# Side-chain requirements for a minibinder against a Providencia YhcH/YjgK/YiaL family protein

The site considered here, on a YhcH/YjgK/YiaL family protein from Providencia, mixes acidic and basic side chains with nonpolar patches and exposed backbone. A binder must cover the nonpolar surface while compensating the polar groups for the water they lose. Each step below makes one or more replacements in a 73-residue minibinder and compares the variant with the incumbent, the best design so far. All structures and outcomes come from a predictive model, and none has been measured experimentally.

Target sequence: MILQKYENLINSNILPISVRELLSQYTINDLKRLNDGFYSFDGISSEDINLTRKTLTTEPKESRVIEMHSKYIDIHIPLSGDEKILLSIDDGIDNICFESSEKEDYKLFKQMCCEKEIILSTGDALVIFPGELHATQLEVDKSQELSKIIIKIRYDKFY

Starting binder sequence: KLEEILKGLEPKNYRKMTLDELYDLYKDAKEISPALGKLVLHVIRSFSNMAFAAARRAAAGEDPEEVVKEVIN

Co-folded model of the target and the binder:
């Protein structure tokens, strides 16, 4: 996992150069101007890299599912509102998966051990790698409206 | 059964349910149709205004397969 300011993430050597060159075309303000929906990048398959803009109301921990991905890196970028994200710093090998999809690239869990809490605000970015257990879209103090970007990057295509 | 799914998919009701209760809602939706189940699971995972609207459309009578194509890539 990598926690960084969005502007630092897209202007440094943290991400692969081909990904950085695509993302550096968009400031945080450019992302805010998008409508909610699913987007692809010119000249690259949406299966390799894509972007979703969505709006939601944050929820208590008790209703949030824990996920893990096997193929995609997720970049979480809040645009308006604060998001709490829970991450495990353990490999999750003993966790029981209750639902999965190879096609949609997820495994779902009800719990994880060794969890850490991260609060994301506008201008922050969190990179979550394949194999990392996480729960997203949690309320900080109370439910609030959150708009965010999720960028998915095919790990085996770019790393 | 559809009425209970629609009720659970109202944001005020959804916000009061635990993950175990939400998973039961998913199982009920999946028994009605796999596509409706997929939409409800998408709400549980995505938890977005678009996901709620899509799942409610299907539970209210739109073809779940067509709604899935619109909102799940």
């Amino acid at each position: 996992m990598i926690l960084q300011k969005y502007e630092n993430l897209i202007n440094s050597n943290i991400l692969p150069i081909s990904v950085r060159e695509l993302l550096s075309q968009y400031t945080i303000n450019d992302l805010k101007r998008l409508n909610d929906g699913f987007y692809s990048f010119d000249g690259i398959s949406s299966e390799d890299i894509n972007l979703t803009r969505k709006t939601l109301t944050t929820e208590p921990k008790e209703s949030r599912v824990i996920e893990m991905h096997s193929k995609y890196i997720d970049i979480h970028i809040p645009l308006s509102g604060d998001e709490k994200i829970l991450l495990s710093i353990d490999d999750g090998i003993d966790n029981i998966c209750f639902e999965s999809s190879e096609k949609e690239d997820y495994k779902l869990f009800k719990q994880m051990c060794c969890e850490k809490e991260i609060i994301l605000s506008t201008g922050d970015a969190l990179v979550i790698f394949p194999g990392e257990l996480h729960a997203t879209q949690l309320e900080v103090d109370k439910s609030q409206e959150l708009s965010k970007i999720i960028i998915k990057i095919r790990y085996d295509k770019f790393y | 059964k559809l009425e209970e799914i629609l009720k659970g998919l109202e944001p005020k009701n959804y916000r009061k349910m635990t993950l175990d209760e939400l998973y039961d809602l998913y199982k009920d939706a999946k028994e009605i149709s796999p596509a409706l189940g997929k939409l409800v699971l998408h709400v549980i995972r995505s938890f977005s205004n678009m996901a709620f609207a899509a799942a409610r459309r299907a539970a209210a009578g739109e073809d779940p397969e067509e709604v899935v194509k619109e909102v799940i890539n």

## 1. Leucine 19 to tyrosine

Binder Leu19, in helix 3, rests against target Val65 and Lys110 and shares a backbone hydrogen bond with Glu62. Its replacement by tyrosine is predicted to be strongly deleterious, and the starting design remains the incumbent. The variant cannot be placed reliably, perhaps because the longer, rigid side chain does not fit where leucine does.

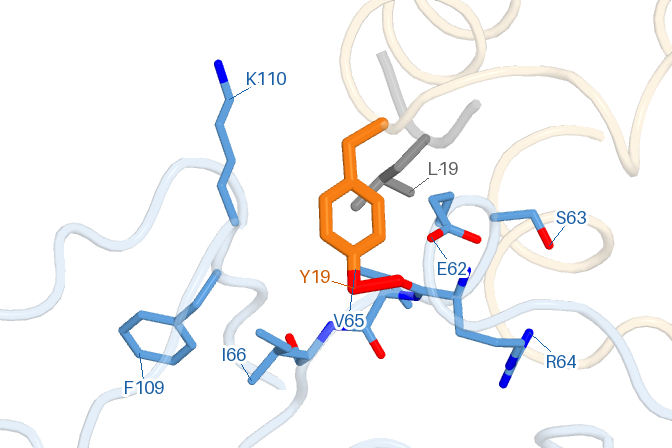
Leucine 19 (gray) to tyrosine (orange), with target residues in blue, including Glu62, Val65 and Lys110. Dashes in these pictures mark polar contacts in a single prediction; the discussion ignores those that don't recur across predictions.

## 2. Isoleucine 44 to alanine

In binder helix 4, Ile44 contacts target Val65 and makes a backbone hydrogen bond to Arg64. Alanine here is predicted to be highly deleterious and is rejected. No dependable complex emerges, which suggests that the nonpolar bulk against Val65 helps seat the helix.

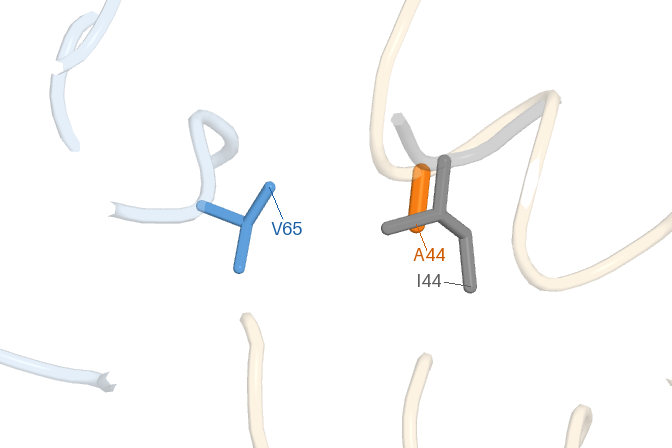
Isoleucine 44 to alanine, beside target Val65.

## 3. Arginine 45 to serine and asparagine 49 to aspartate

Binder Arg45 forms a salt bridge with target Glu67, lies against Tyr106 and Leu108, and makes a backbone hydrogen bond to Arg64. Binder Asn49, in helix 5, pairs its backbone with that of target Thr55. Together the replacements are predicted to be strongly deleterious, and neither is kept. The binding mode becomes uncertain. Removing a positive charge and adding a negative one may be costly near the target's glutamates, but the effects cannot be separated.

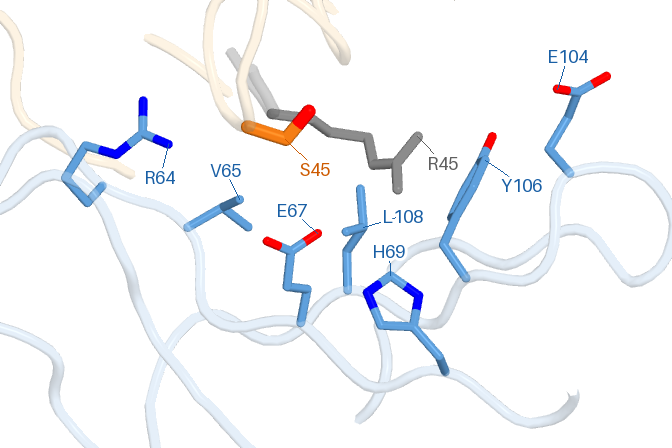
Arginine 45 to serine, near target Glu67, Tyr106 and Leu108.

## 4. Serine 48 to glutamine

Ser48, in the binder loop following helix 4, sits against target Lys54. Glutamine is predicted to be severely deleterious, so serine stays. The model finds no convincing placement. Since both residues are polar and uncharged, size is the likelier difficulty.

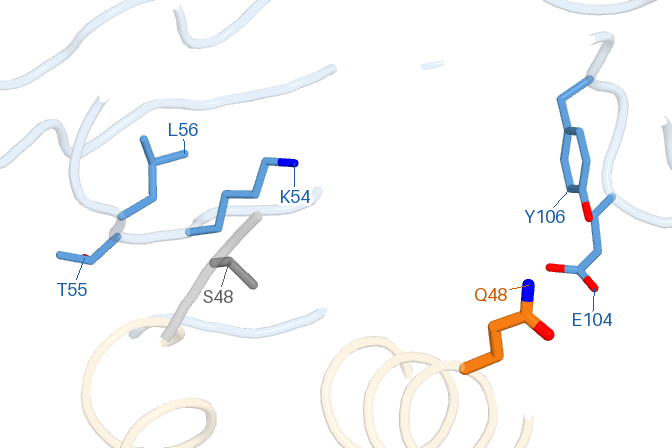
Serine 48 to glutamine, overlaid on the incumbent's pose near target Lys54 and Thr55.

## 5. Leucine 41 to tyrosine

Binder Leu41, in helix 4, only grazes target Glu99, Tyr106 and Leu108. The change to tyrosine is predicted to be strongly deleterious and is discarded. The complex is poorly defined, possibly because even this lightly engaged position lacks room for an aromatic ring.

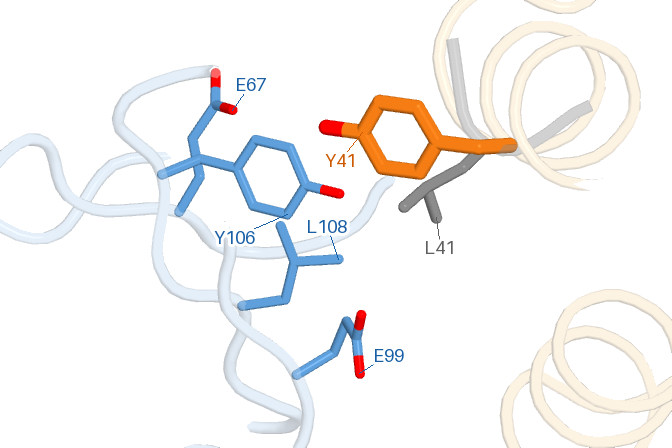
Leucine 41 to tyrosine, facing target Glu99, Tyr106 and Leu108.

## 6. Arginine 45 to phenylalanine

This step alters only binder Arg45, the helix 4 partner of target Glu67, Tyr106 and Leu108. Phenylalanine is predicted to be highly deleterious, and arginine is retained. No trustworthy pose results. A ring could in principle cover the nonpolar neighbours, so the missing charge or flexibility probably matters.

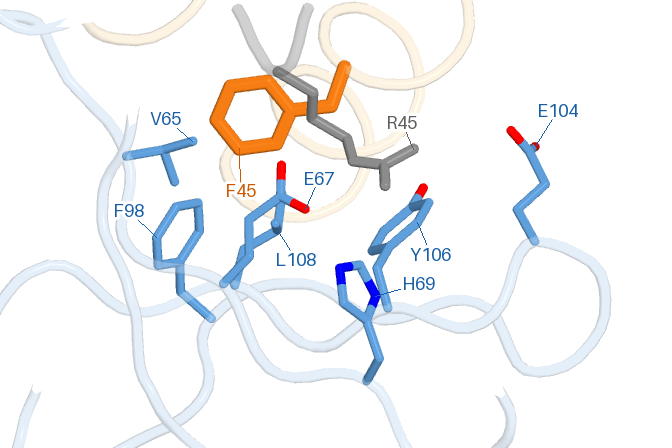
Arginine 45 to phenylalanine, overlaid on the incumbent's pose near target Glu67, Tyr106 and Leu108.

## 7. Arginine 45 to asparagine and phenylalanine 47 to tyrosine

Binder Arg45 pairs with target Glu67, while the binder's loop residue Phe47 leans on target Thr57 and makes a backbone hydrogen bond to Gln137. The double replacement is predicted to be strongly deleterious and is dropped. Its contacts cannot be assigned with confidence. Loss of the arginine could explain the result, leaving the effect of tyrosine unknown.

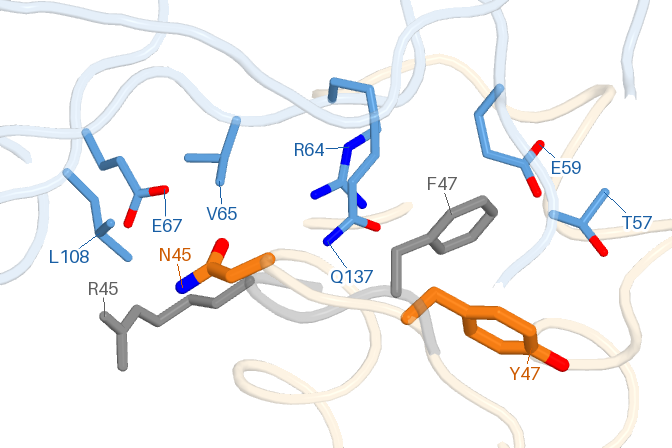
Arginine 45 to asparagine and phenylalanine 47 to tyrosine, with target Thr57, Glu67 and Gln137.

## 8. Aspartate 20 to glutamate and leucine 41 to glycine

Binder Asp20, in helix 3, forms a salt bridge with target Lys110, and binder Leu41 lies at the edge of target Leu108. This combination is predicted to be severely deleterious, leaving the incumbent unchanged. The variant has no clear docking geometry. Glycine may destabilize helix 4, or the longer glutamate may misplace its charge.

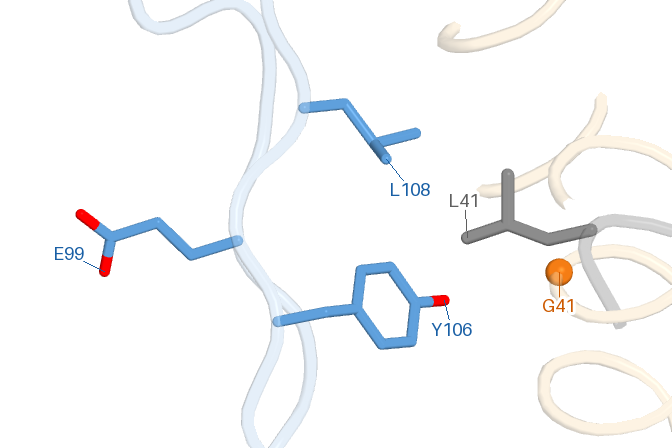
Leucine 41 to glycine, opposite target Glu99, Tyr106 and Leu108.

## 9. Tyrosine 23 to glutamine and leucine 41 to valine

Binder Tyr23, in helix 3, contacts target Phe98 and hydrogen-bonds to Glu99, which binder Leu41 also brushes. The pair is predicted to be deleterious, though less so than the preceding variants, and is not adopted. Placement is again uncertain. Both side chains shrink, so thinner coverage of target Phe98 and Leu108 is a plausible cause.

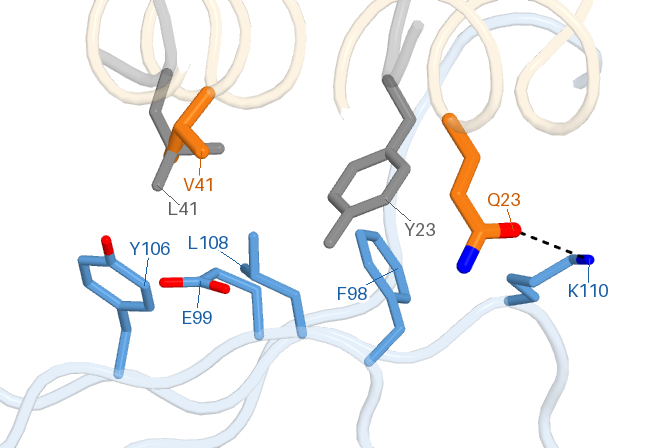
Tyrosine 23 to glutamine and leucine 41 to valine, with target Phe98, Glu99 and Leu108.

## 10. Arginine 45 to tyrosine and phenylalanine 47 to tryptophan

Binder Arg45 and Phe47 engage target Glu67 and Thr57, respectively. Large aromatic residues at both positions are predicted to be strongly deleterious, and the starting design stands. No reliable interface is obtained. The lost salt bridge may again be responsible, possibly compounded by crowding in the loop.

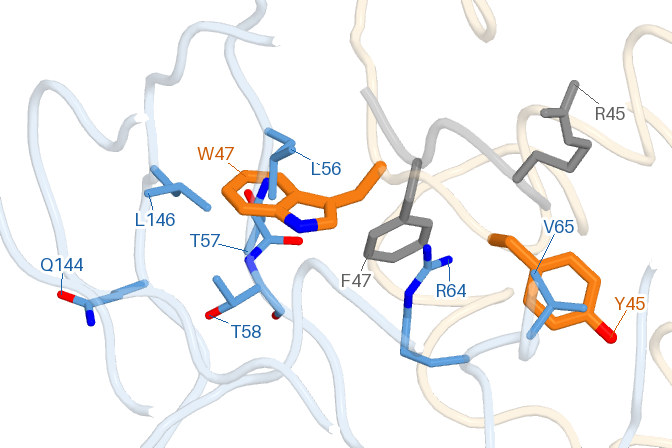
Arginine 45 to tyrosine and phenylalanine 47 to tryptophan, overlaid on the incumbent's pose near target Thr57, Arg64 and Val65.

## 11. Phenylalanine 47 to alanine and asparagine 73 to phenylalanine

Binder Phe47 rests on target Thr57, whereas the binder's C-terminal Asn73 scarcely reaches target Phe38. These replacements are predicted to be strongly beneficial, and both pass into a new incumbent. Phe73 now packs against Phe38, and Ala47 only skims target Leu56, Glu59, Arg64 and Gln137. Elsewhere, binder Arg45 gains a salt bridge to target Glu104, and binder Asn49 adds a hydrogen bond to target Thr55. The gain may reflect aromatic packing, a less crowded loop or both, as neither replacement is tested alone.

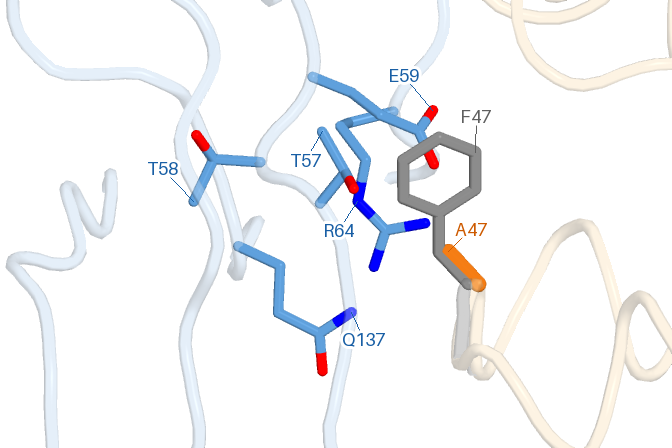
Phenylalanine 47 to alanine, near target Thr57, Glu59, Arg64 and Gln137.

## 12. Lysine 38 to isoleucine

Binder Lys38, in helix 4, forms a salt bridge with target Glu104. Isoleucine is predicted to be deleterious and is not retained. It makes no persistent target contact. Although binder Tyr23 now reaches target Leu108, binder Arg45 loses its bridge to Glu104 and its packing against Glu67, and binder Asn49 loses its added hydrogen bond. Lysine may therefore help align the helix along this acidic surface.

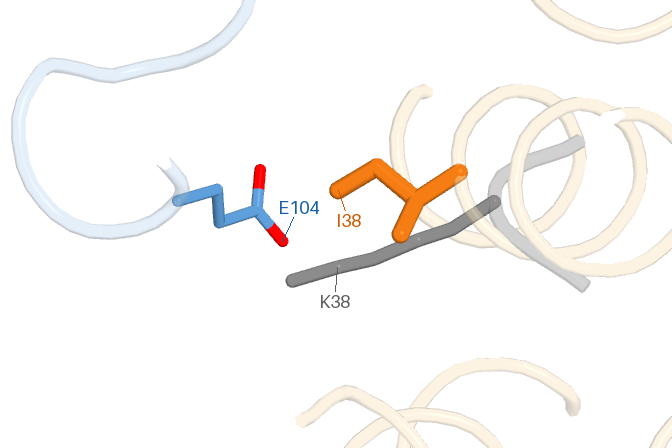
Lysine 38 to isoleucine, beside target Glu104.

## 13. Serine 48 to tyrosine

In the incumbent, binder Ser48 still adjoins target Lys54. Tyrosine is predicted to be highly deleterious and is rejected. As with glutamine, the binder's position is unresolved, which strengthens the inference that space here is limited.

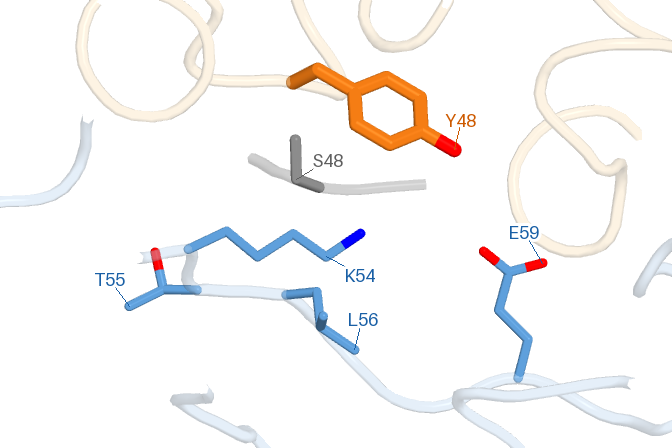
Serine 48 to tyrosine, overlaid on the incumbent's pose near target Lys54, Thr55 and Leu56.

## 14. Serine 48 to arginine and asparagine 49 to serine

Binder Ser48 touches target Lys54, and binder Asn49 holds target Thr55 through packing and hydrogen bonds. Changing both is predicted to be strongly deleterious, so the incumbent stays. Arg48 brings its positive charge close to that of Lys54, and Ser49 has no stable partner. Binder Lys38 and Arg45 lose their bridges to target Glu104, and binder Ser46 loses its backbone hydrogen bond to Lys54. Repulsion and bulk probably disturb the loop, although the change at 49 may contribute.

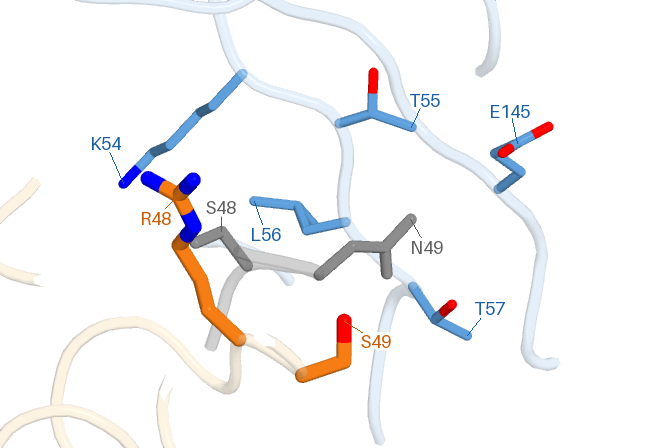
Serine 48 to arginine and asparagine 49 to serine, with target Lys54 and Thr55.

## 15. Tyrosine 14 to histidine

Binder Tyr14, in helix 2, lies against target Glu59. Histidine is predicted to be beneficial and joins the incumbent. It hydrogen-bonds to Glu59, and binder Arg15 gains a backbone hydrogen bond to target Ser63, while binder Asn49 gives up its added bond to target Thr55. The smaller ring plausibly presents a donor at a better distance from the carboxylate.

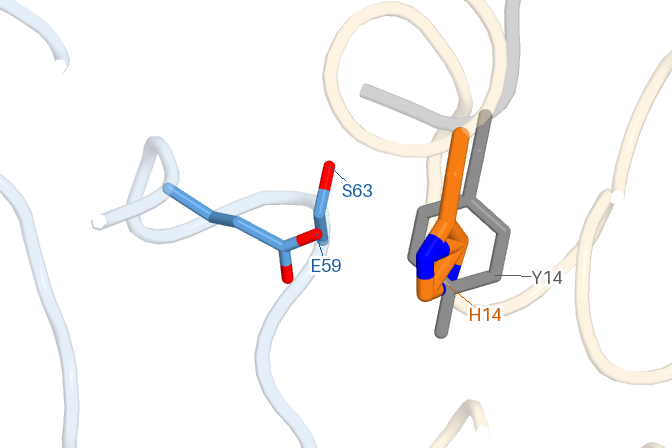
Tyrosine 14 to histidine, near target Glu59 and Ser63.

## 16. Alanine 47 to glycine and asparagine 49 to tryptophan

Binder Ala47 lightly contacts target Leu56, Glu59, Arg64 and Gln137, while binder Asn49 packs and pairs backbones with target Thr55. The combination is predicted to be deleterious and is set aside. Trp49 preserves the Thr55 interactions, reaches target Leu56 and Glu145, and hydrogen-bonds to Thr57, while Gly47 stays peripheral. Binder Arg15 trades packing against target Thr57 for Ser143. These contacts do not explain the decline, though glycine may make the loop too flexible.

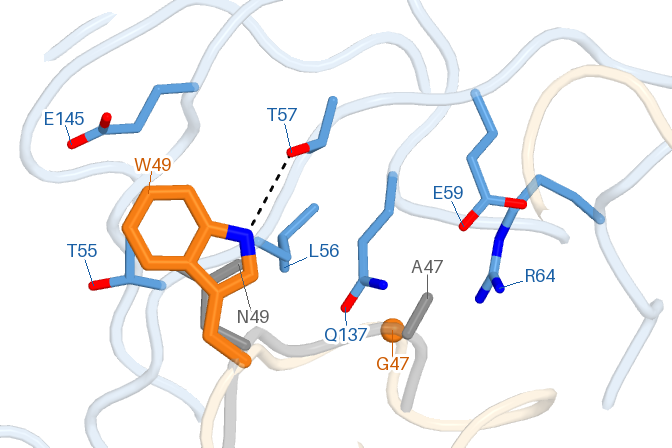
Alanine 47 to glycine and asparagine 49 to tryptophan, with target Thr55, Leu56, Thr57 and Glu145.

## The preferred design and the requirements of the site

The best design combines tyrosine 14 to histidine, phenylalanine 47 to alanine and asparagine 73 to phenylalanine. Its interface is confidently modelled and is predicted to be far better than that of the starting design.

Final binder sequence: KLEEILKGLEPKNHRKMTLDELYDLYKDAKEISPALGKLVLHVIRSASNMAFAAARRAAAGEDPEEVVKEVIF

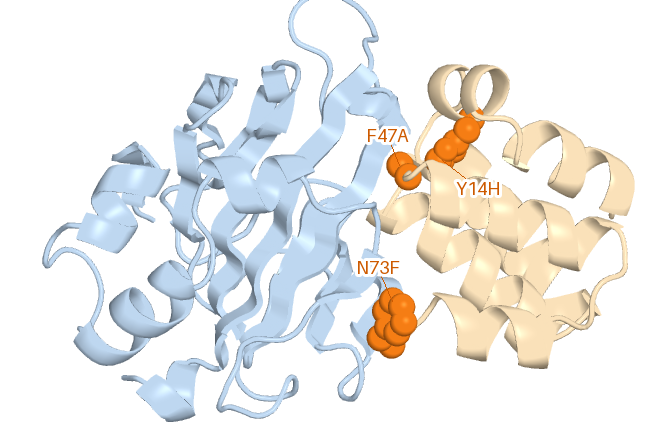
The final complex, with the target pale blue, the binder pale orange and side chains that differ from the start as orange spheres.

The predictions favor an interface centred on binder helices 3 and 4. Aliphatic Leu19, Leu41 and Ile44 cover the patch around target Val65 and Leu108, and binder Arg45 bridges target Glu67 and Glu104. Lysine is preferred to isoleucine at binder position 38, although it is not among the final model's contacts. Binder Asp20 and Tyr23 complement target Lys110, Phe98 and Glu99, but are varied only alongside other positions.

Around this core, the predictions favor a small serine at 48, backbone pairing from Asn49 and a compact hydrogen-bonding histidine at 14, together with the combination of alanine at 47 and phenylalanine at 73. They disfavor tyrosine at 19 or 41, truncation at 44, loss of the arginine at 45, and bulky side chains at 48 beside target Lys54.